Shaping a minibinder against Bradyrhizobium Immunity protein 26

The target was Immunity protein 26 from Bradyrhizobium, or possibly a single domain of it. Its binding site was made largely of loops, with parts of strands and helices alongside, and it mixed hydrophobic side chains with arginines, acidic residues and exposed backbone.

Target sequence: MQMKLPYEEGSIFAMPLRNGGFARGVVARSPRGGRVLLGYFFGARLETSASATLDDLHPNLAVAKIRFGDLGLIEGRWLVIGKVPNWHRKDWPIPDFVRRDPISRKAWLVRYLNDEPLRSVSEPLSGYDDMQLLESDGLYGAGAAEAKISKLLALQLN

The starting design was a helical minibinder of 66 residues: SDEEELEEVRKKLQKLLDEAEKEISDDDEEFKNVLNDFKREFKKNLNNLEALKEILKEFKYFFKKF

Co-folded model of the target and the binder:
Amino acid sequence: MQMKLPYEEGSIFAMPLRNGGFARGVVARSPRGGRVLLGYFFGARLETSASATLDDLHPNLAVAKIRFGDLGLIEGRWLVIGKVPNWHRKDWPIPDFVRRDPISRKAWLVRYLNDEPLRSVSEPLSGYDDMQLLESDGLYGAGAAEAKISKLLALQLN
Amino acid sequence: SDEEELEEVRKKLQKLLDEAEKEISDDDEEFKNVLNDFKREFKKNLNNLEALKEILKEFKYFFKKF
């Protein structure tokens, strides 16, 4: 029997930033039992976690789209603050990713099923320096996601 | 030293990954895929103490069926 999760697909959450404030994110995929999710993360650092502008989160405005572990949500460190209005999973696709091995200098284009961020459907070999616009195929723990997004938004602190 | 702590975290994480691999059912592909994700993150971050500490925390949570 699965534990009741504090989030669902379409949930909007506030994730604390390393330099203070919060970034908003959306749970775009929550497979059975949760644990590894797909998240769209957004800019415009918030000073508080208050739910003020929840209807302006459009998929193409995300600063990052990553696979991440749900520990921050489970622990309550990342607060669920609302839900995307008129949620449709198809409007929030799973992007392609790239995996690079700097030692072997091999790289792979990694594609997931559009509804399952736990199961890649193909990993064809690619050029190491190709796919520069794709996110790295990795599993971001909650702390790693915080670090990544904090870094992306660092300019907004000045 | 940071090098001593790094080696301690590496050993601990390697031990937990090995134990998880022994206990996974052969037909639990989704759990196997997540375990492979953790192995790749471990390998990618072998020399990054902060990253390995966070991987360890996430792995302990994910593999908490003990």
């Amino acid at each position: 029997m699965q534990m009741k999760l504090p989030y669902e697909e379409g949930s909007i959450f506030a994730m604390p930033l390393r330099n203070g404030g919060f970034a908003r994110g959306v749970v775009a995929r929550s497979p059975r039992g949760g644990r590894v999710l797909l998240g769209y993360f957004f800019g415009a650092r918030l000073e508080t976690s208050a739910s003020a502008t929840l209807d302006d989160l459009h998929p193409n405005l995300a600063v990052a789209k990553i696979r991440f572990g749900d520990l921050g949500l489970i622990e309550g460190r990342w607060l669920v603050i609302g839900k995307v209005p008129n949620w449709h999973r198809k409007d929030w696709p799973i992007p392609d990713f790239v995996r690079r091995d700097p030692i072997s200098r091999k790289a792979w284009l990694v594609r997931y099923l559009n509804d399952e961020p736990l199961r890649s459907v193909s990993e064809p070999l690619s050029g190491y320096d190709d796919m520069q616009l794709l996110e790295s195929d990795g599993l971001y723990g909650a702390g790693a996601a915080e670090a990544k997004i904090s870094k992306l938004l660092a300019l907004q602190l000045n | 030293s940071d090098e001593e702590e790094l080696e301690e975290v590496r050993k601990k994480l390697q031990k937990l990954l090995d134990e998880a691999e022994k206990e996974i059912s052969d037909d639990d592909e989704e759990f196997k895929n997540v375990l492979n994700d953790f192995k790749r993150e471990f390998k990618k971050n072998l020399n990054n103490l902060e990253a390995l500490k966070e991987i360890l925390k996430e792995f302990k949570y994910f593999f908490k069926k003990f």

Every structure and outcome described here came from computer prediction, and none was measured.

In the starting model, the binder met the target with its second and third helices. On helix 2, Val34 rested against target Val36, Asp37 formed a salt bridge with target Arg67, and Asp37, Phe38 and Glu41 gathered around target Leu139. On helix 3, Glu50 and Glu54 paired with target Arg18, while Lys57, Glu58 and Tyr61 surrounded target Leu71, and Phe62 leaned on target Arg35. This design served as the first running best, and each mutant was built on whichever design held that place at the time.

Relative to the running best, K43R/K57M gave a poorer predicted binder, and it was set aside. Binder Lys43, on helix 2, had no lasting contact with the target. Binder Lys57 had lain against target Leu71 and formed a salt bridge with target Glu75, though it was also near the positive charge of target Arg77. Methionine keeps a long, greasy chain but cannot make that bridge, which may have been the cost. The mutant could not be placed reliably on the target, however, and neither mutation was tested alone.

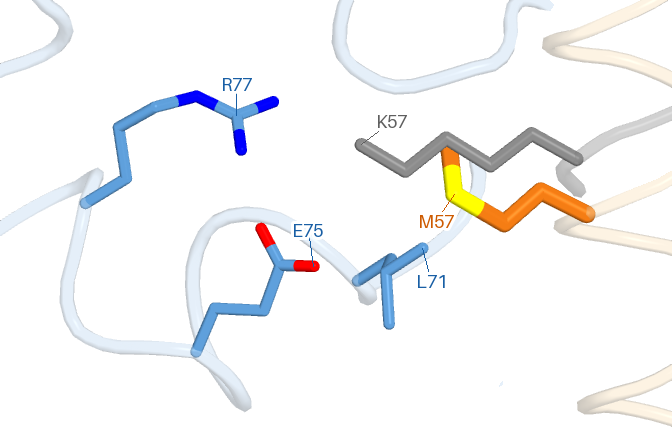
K57M beside target Leu71, Glu75 and Arg77, with the old side chain in gray, the new one in orange and target residues in blue. These views use one predicted model apiece and draw its polar contacts as dashes; a bond that most other predictions lack is treated as absent in the text.

Incorporating E54D was predicted to boost affinity, and this mutant became the running best. On binder helix 3, Glu54 had touched target Gly143 and reached target Arg18 for a salt bridge. Aspartate, shorter by one carbon, stayed against the glycine and gave up the bridge. A compact side chain may sit more comfortably so near the target's backbone, but the contacts alone did not explain the gain.

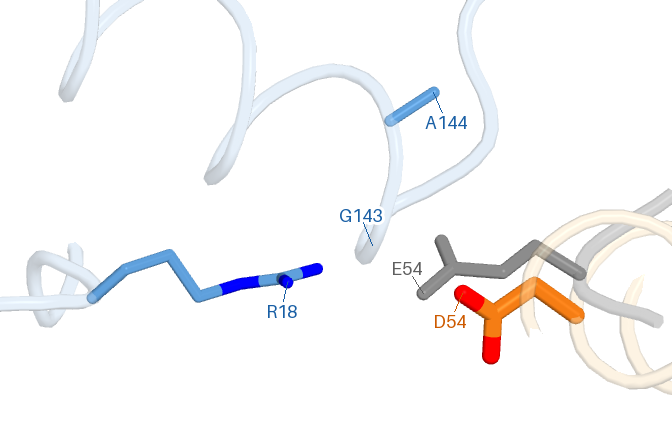
E54D with target Arg18, Gly143 and Ala144.

Under E50M/F62Y, modelled binding was worse, so neither of these helix 3 mutations was kept. Binder Glu50 had by now only grazed target Arg18, and binder Phe62 had rested on target Arg35 and Val36. The mutations removed a negative charge near an arginine and added a hydroxyl to a ring near a valine. Either could have been unfavorable, but the mutant's complex was too uncertain to show new contacts.

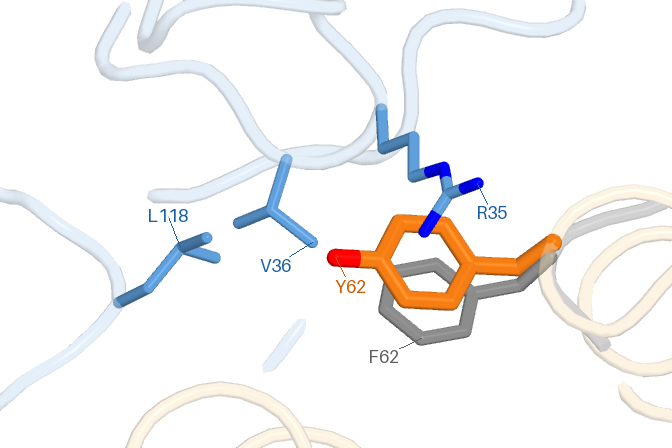
F62Y laid onto the earlier design's pose, with target Arg35, Val36 and Leu118.

The verdict on V34F was reduced predicted binding, and the valine stayed. Binder Val34 had made a small hydrophobic contact with target Val36, and with phenylalanine there, no dependable binding arrangement emerged. Since both residues are hydrophobic, size or shape was the likely problem: a rigid ring may not fit where helix 2 runs close to the target.

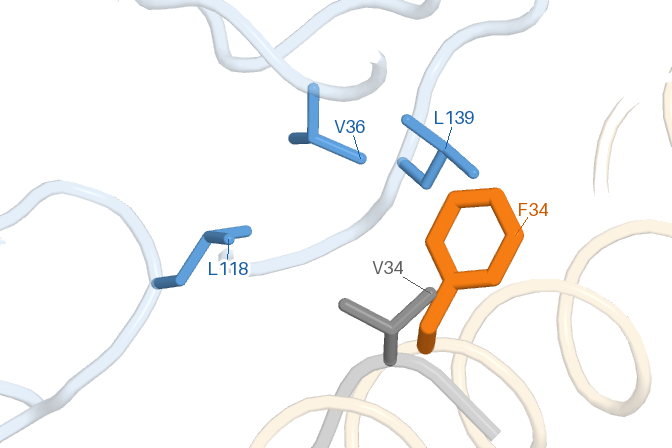
V34F among target Val36, Leu118 and Leu139.

Compared with the running best, E29I/F66W made a better binder in the prediction, and both mutations were carried forward. On binder helix 2, Glu29 had only brushed target Arg119, whereas isoleucine settled against it. Arginine has a hydrocarbon stem beneath its charged tip, so it can accommodate a nonpolar neighbor. At the binder's C-terminus, tryptophan lay against target Arg35 as phenylalanine had. Binder Glu30 also ceased to sit near target Glu116, perhaps easing a repulsion. The gain could not be assigned to either mutation alone.

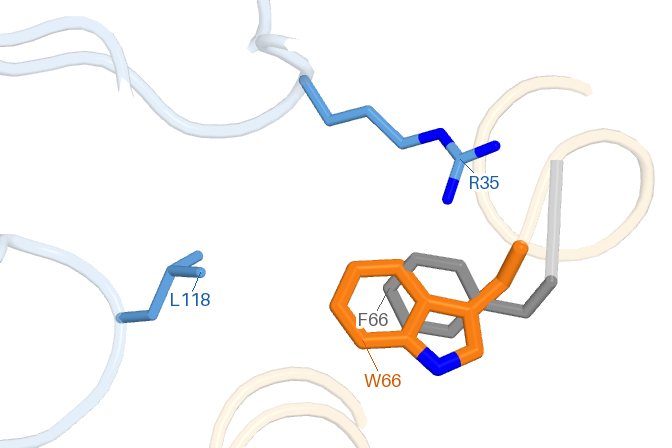
F66W with target Arg35 and Leu118.

Incorporating I29E/E58N was expected to reduce affinity sharply, and the mutant was dropped. Binder Ile29, which had contacted target Arg119, went back to glutamate. Binder Glu58 had fitted against target Leu71 and Gly141 while hydrogen bonding to the backbone of target Ala142. The new contacts could not be modelled with confidence, but asparagine is shorter and uncharged and may have failed to make that bond. Earlier designs had managed with glutamate at binder position 29, which made E58N the stronger suspect.

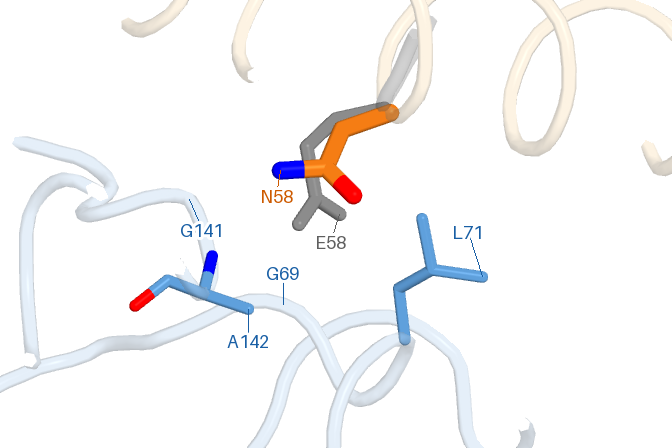
E58N with target Gly69, Leu71, Gly141 and Ala142.

Under E30H/R40L, computed binding was far worse, and the running best stood. On helix 2, binder Glu30 had touched target Leu118, and binder Arg40 had lain alongside target Arg99 despite their shared charge. Leucine removed that apparent repulsion, but it also has less reach, while histidine put a ring in place of a flexible acid. Without a trustworthy model of the complex, the cause of the large loss remained open.

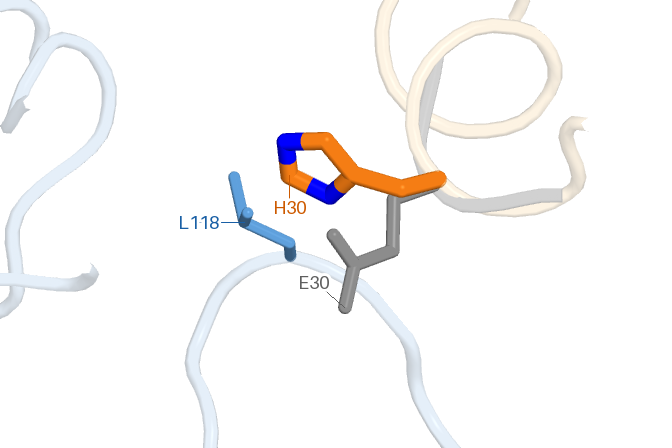
E30H laid onto the earlier design's pose, next to target Leu118.

For D37L, the predicted verdict was reduced binding, so the aspartate was retained. Binder Asp37 had bridged to target Arg67 and touched target Leu139, while sitting near the negative charge of target Asp137. Leucine merely rested against the arginine. Elsewhere, binder Arg40 gained a salt bridge with target Asp137, and binder Lys44 a hydrogen bond to target Ser136. These apparently did not make up for the loss, suggesting that this spot on helix 2 favored an acid.

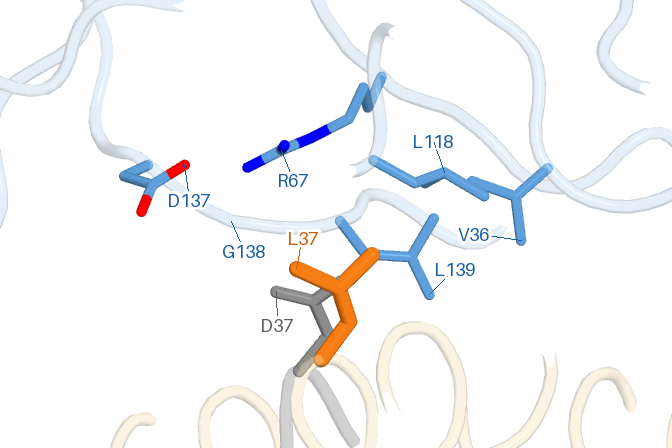
D37L surrounded by target Val36, Arg67, Leu118, Asp137, Gly138 and Leu139.

Relative to the running best, A51L/F62M produced a better predicted binder, which took its place. Binder Ala51 had made no steady contact, but the longer leucine reached target Ala144. Further along helix 3, Phe62 had been touching only target Arg35, and the flexible methionine engaged both that residue and target Val36. Binder Glu58 also gained a hydrogen bond to the backbone of target Leu71. Better hydrophobic fit toward both ends of the helix plausibly helped, though the share of each mutation was unknown.

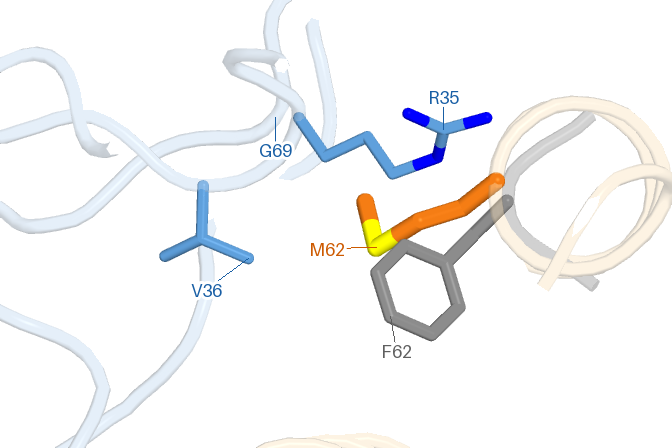
F62M with target Arg35, Val36 and Gly69.

Incorporating L51Y/K57Y lowered the predicted affinity, and both mutations were discarded. Binder Tyr51 met target Ala144 just as leucine had. Binder Tyr57 stayed against target Leu71, but traded lysine's salt bridge with target Glu75 for a hydrogen bond and close contact. Both mutants that replaced this lysine had now fared worse, consistent with a useful charge pair, although each carried another mutation and the added bulk at binder position 51 might also have mattered.

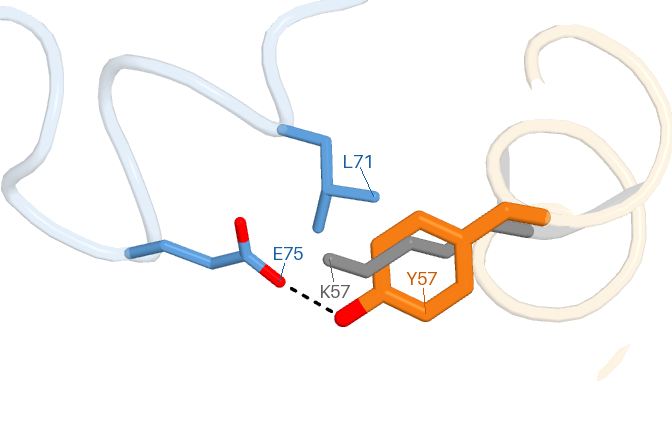
K57Y beside target Leu71 and Glu75.

Under E30Y/N33Y, binding was predicted to be worse, and the pair was left behind. Binder Tyr30 kept glutamate's contact with target Leu118, shed its charge repulsion with target Glu116, touched target Arg35 and hydrogen bonded to the backbone of target Gly34. Binder Phe31 also reached target Arg35. However, binder Asn33 had hydrogen bonded to the backbone of target Leu118, and tyrosine simply lay against that residue and target Arg119. Binder Glu58 lost its bond to the backbone of target Leu71 too. The large rings may have bought local contacts at the expense of the wider fit.

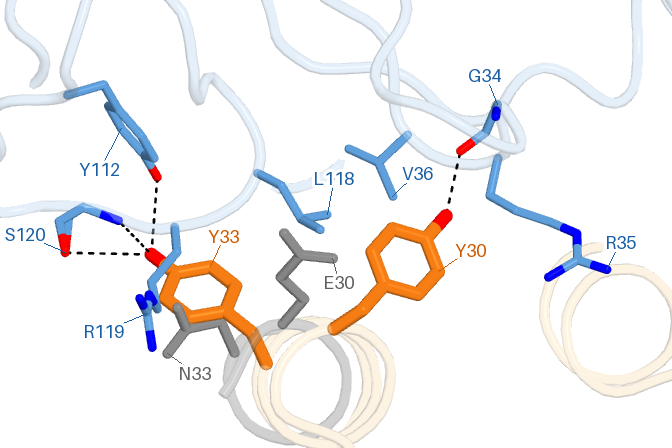
E30Y/N33Y with target Gly34, Arg35, Val36, Tyr112, Leu118, Arg119 and Ser120.

The verdict on K12E was essentially unchanged binding in the model, and it was not adopted. The position lay on binder helix 1, where neither lysine nor glutamate held a contact with the target, which probably explains why reversing the charge did so little. The bond from binder Glu58 to the backbone of target Leu71 disappeared here as well, so that bond by itself seemed dispensable.

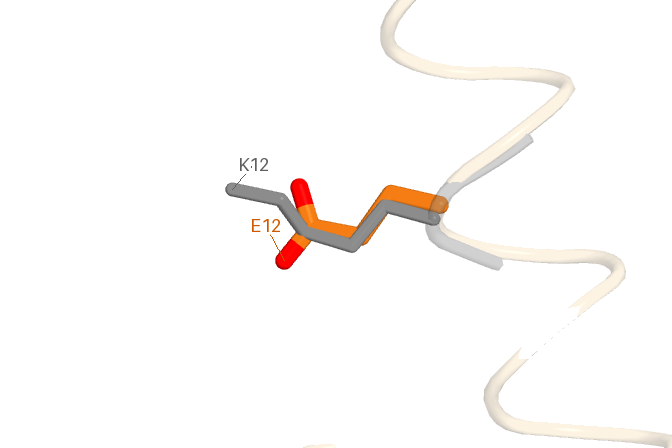
K12E, with no target residue near enough to be drawn.

Set against the running best, D2E/I29E/V34I gave a roughly equivalent predicted binder, and nothing was carried forward. Binder position 2, on helix 1, had no steady contact with either acid in place, and glutamate at binder position 29 lost isoleucine's by then faint touch on target Arg119. Binder Ile34 kept valine's contact with target Val36 and added target Arg35. Meanwhile, binder Asn33 lost its bond to the backbone of target Leu118, and binder Asp37 was no longer near target Asp137. Small gains and losses may have cancelled.

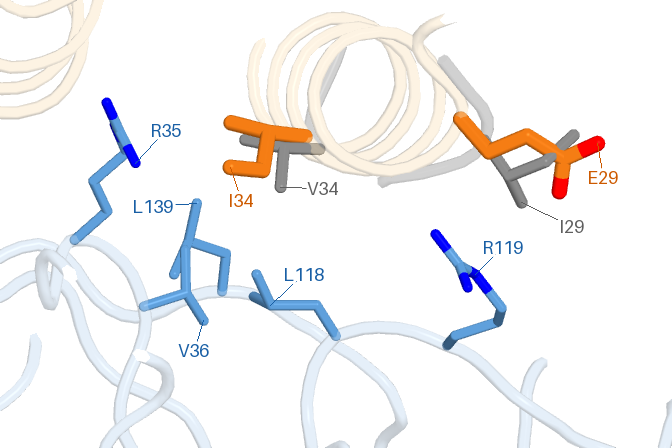
V34I and I29E with target Arg35, Val36, Leu118, Arg119 and Leu139.

Incorporating V34I/N47G/K65D raised the computed affinity, giving a new running best. Where binder Val34 had met only target Val36, isoleucine also reached target Arg35 and Leu118. Binder position 47, in a loop, had no steady target contact before or after, and Asp65 lost lysine's glancing contact with target Arg35. That arginine gained binder Phe31 as a neighbor and lost binder Trp66. Binder Tyr61 settled against target Asp70 with a hydrogen bond, and binder Asp37 no longer sat near target Asp137. Isoleucine's extra carbon may have filled space without the bulk of a ring, but V34I had also appeared in a neutral mutant, so it could not take sole credit.

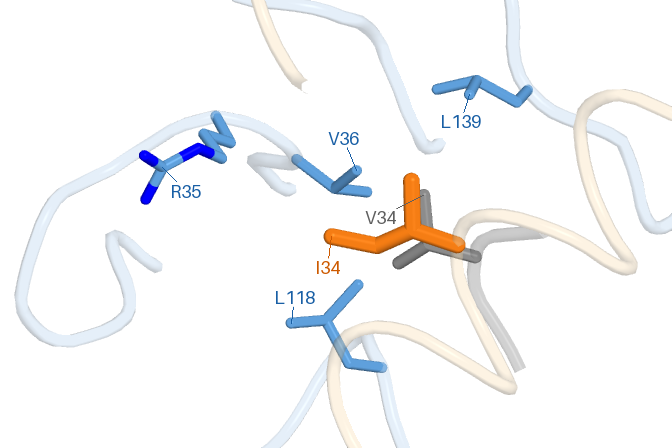
V34I among target Arg35, Val36, Leu118 and Leu139.

Under D37E/R40K, predicted binding was much worse, and the mutant was rejected. Binder Glu37 preserved aspartate's salt bridge with target Arg67 and its contact with target Leu139. Binder Lys40 remained near the like charge of target Arg99, but no longer lay against it as arginine had. Over on helix 3, binder Tyr61 lost its hold on target Asp70. Both mutations conserved charge, so geometry was the likely issue: a longer acid may have nudged the binder, and lysine lacks the flat tip that lets arginines stack.

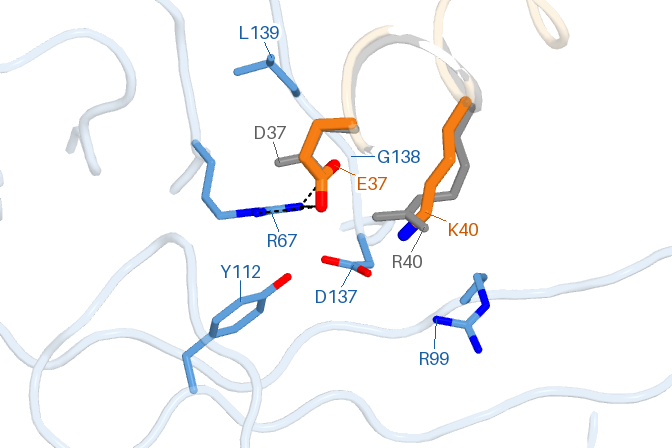
D37E/R40K with target Arg67, Arg99, Tyr112, Asp137, Gly138 and Leu139.

The verdict on I29D/I34V/E41M was greatly reduced predicted binding, leaving the running best unchanged. Binder Asp29 only skimmed target Arg119, where isoleucine had rested, and binder Val34 kept target Val36 but lost target Arg35 and Leu118. Binder Glu41 had lain against target Gly138 and Leu139 and hydrogen bonded to the latter's backbone. Methionine touched target Leu139 and Tyr140 without that bond. Binder Trp66 replaced Phe31 against target Arg35, and binder Glu58 lost both a backbone hydrogen bond and a charge repulsion with target Asp70. Thinner hydrophobic contact and lost backbone bonds could both have contributed.

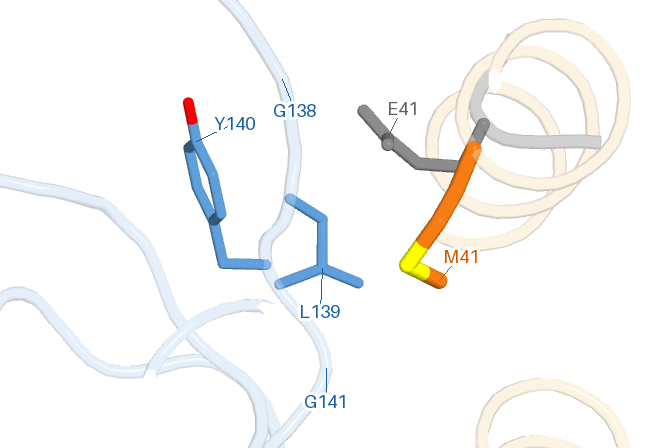
E41M with target Gly138, Leu139, Tyr140 and Gly141.

The best design overall carried E29I/V34I/N47G/A51L/E54D/F62M/K65D/F66W. It was predicted to bind far better than the starting design, and its interface was modelled with confidence.

Final sequence: SDEEELEEVRKKLQKLLDEAEKEISDDDIEFKNILNDFKREFKKNLGNLELLKDILKEFKYMFKDW

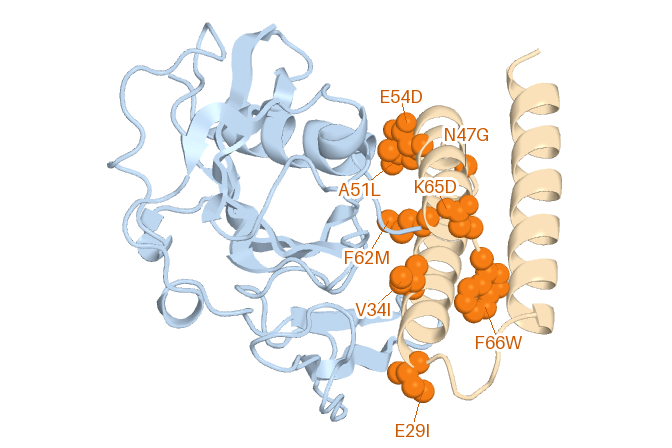
The whole final complex, with the target in pale blue, the binder in pale orange and side chains that differ from the start as orange spheres.

The predictions favored a binder that held polar anchors on helices 2 and 3. These were a short acid at position 37 facing target Arg67, lysine at 57 facing target Glu75, and Asn33, Glu41 and Glu58 bonding to the target's backbone around Leu118, Leu139 and Ala142, respectively. Binder Arg40 appeared worth keeping despite its positive neighbor, and aspartate was preferred to glutamate at binder position 54. Of these positions, only 37 and 54 were tested by single mutations, so the other preferences were less certain.

Around those anchors, the favored designs used medium-sized hydrophobic side chains: isoleucine at 34 and methionine at 62 against target Arg35 and Val36, leucine at 51 against target Ala144 and, less clearly, isoleucine at 29 against target Arg119. Binder Phe38 and Tyr61, never mutated, covered target Leu139 and Leu71. The predictions argued against a bulky ring at binder position 34, and every mutant that brought a new tyrosine into the interface fared worse. They also discouraged trading polar anchors for greasy residues, or assuming that a swap at the interface is harmless because it keeps the same charge.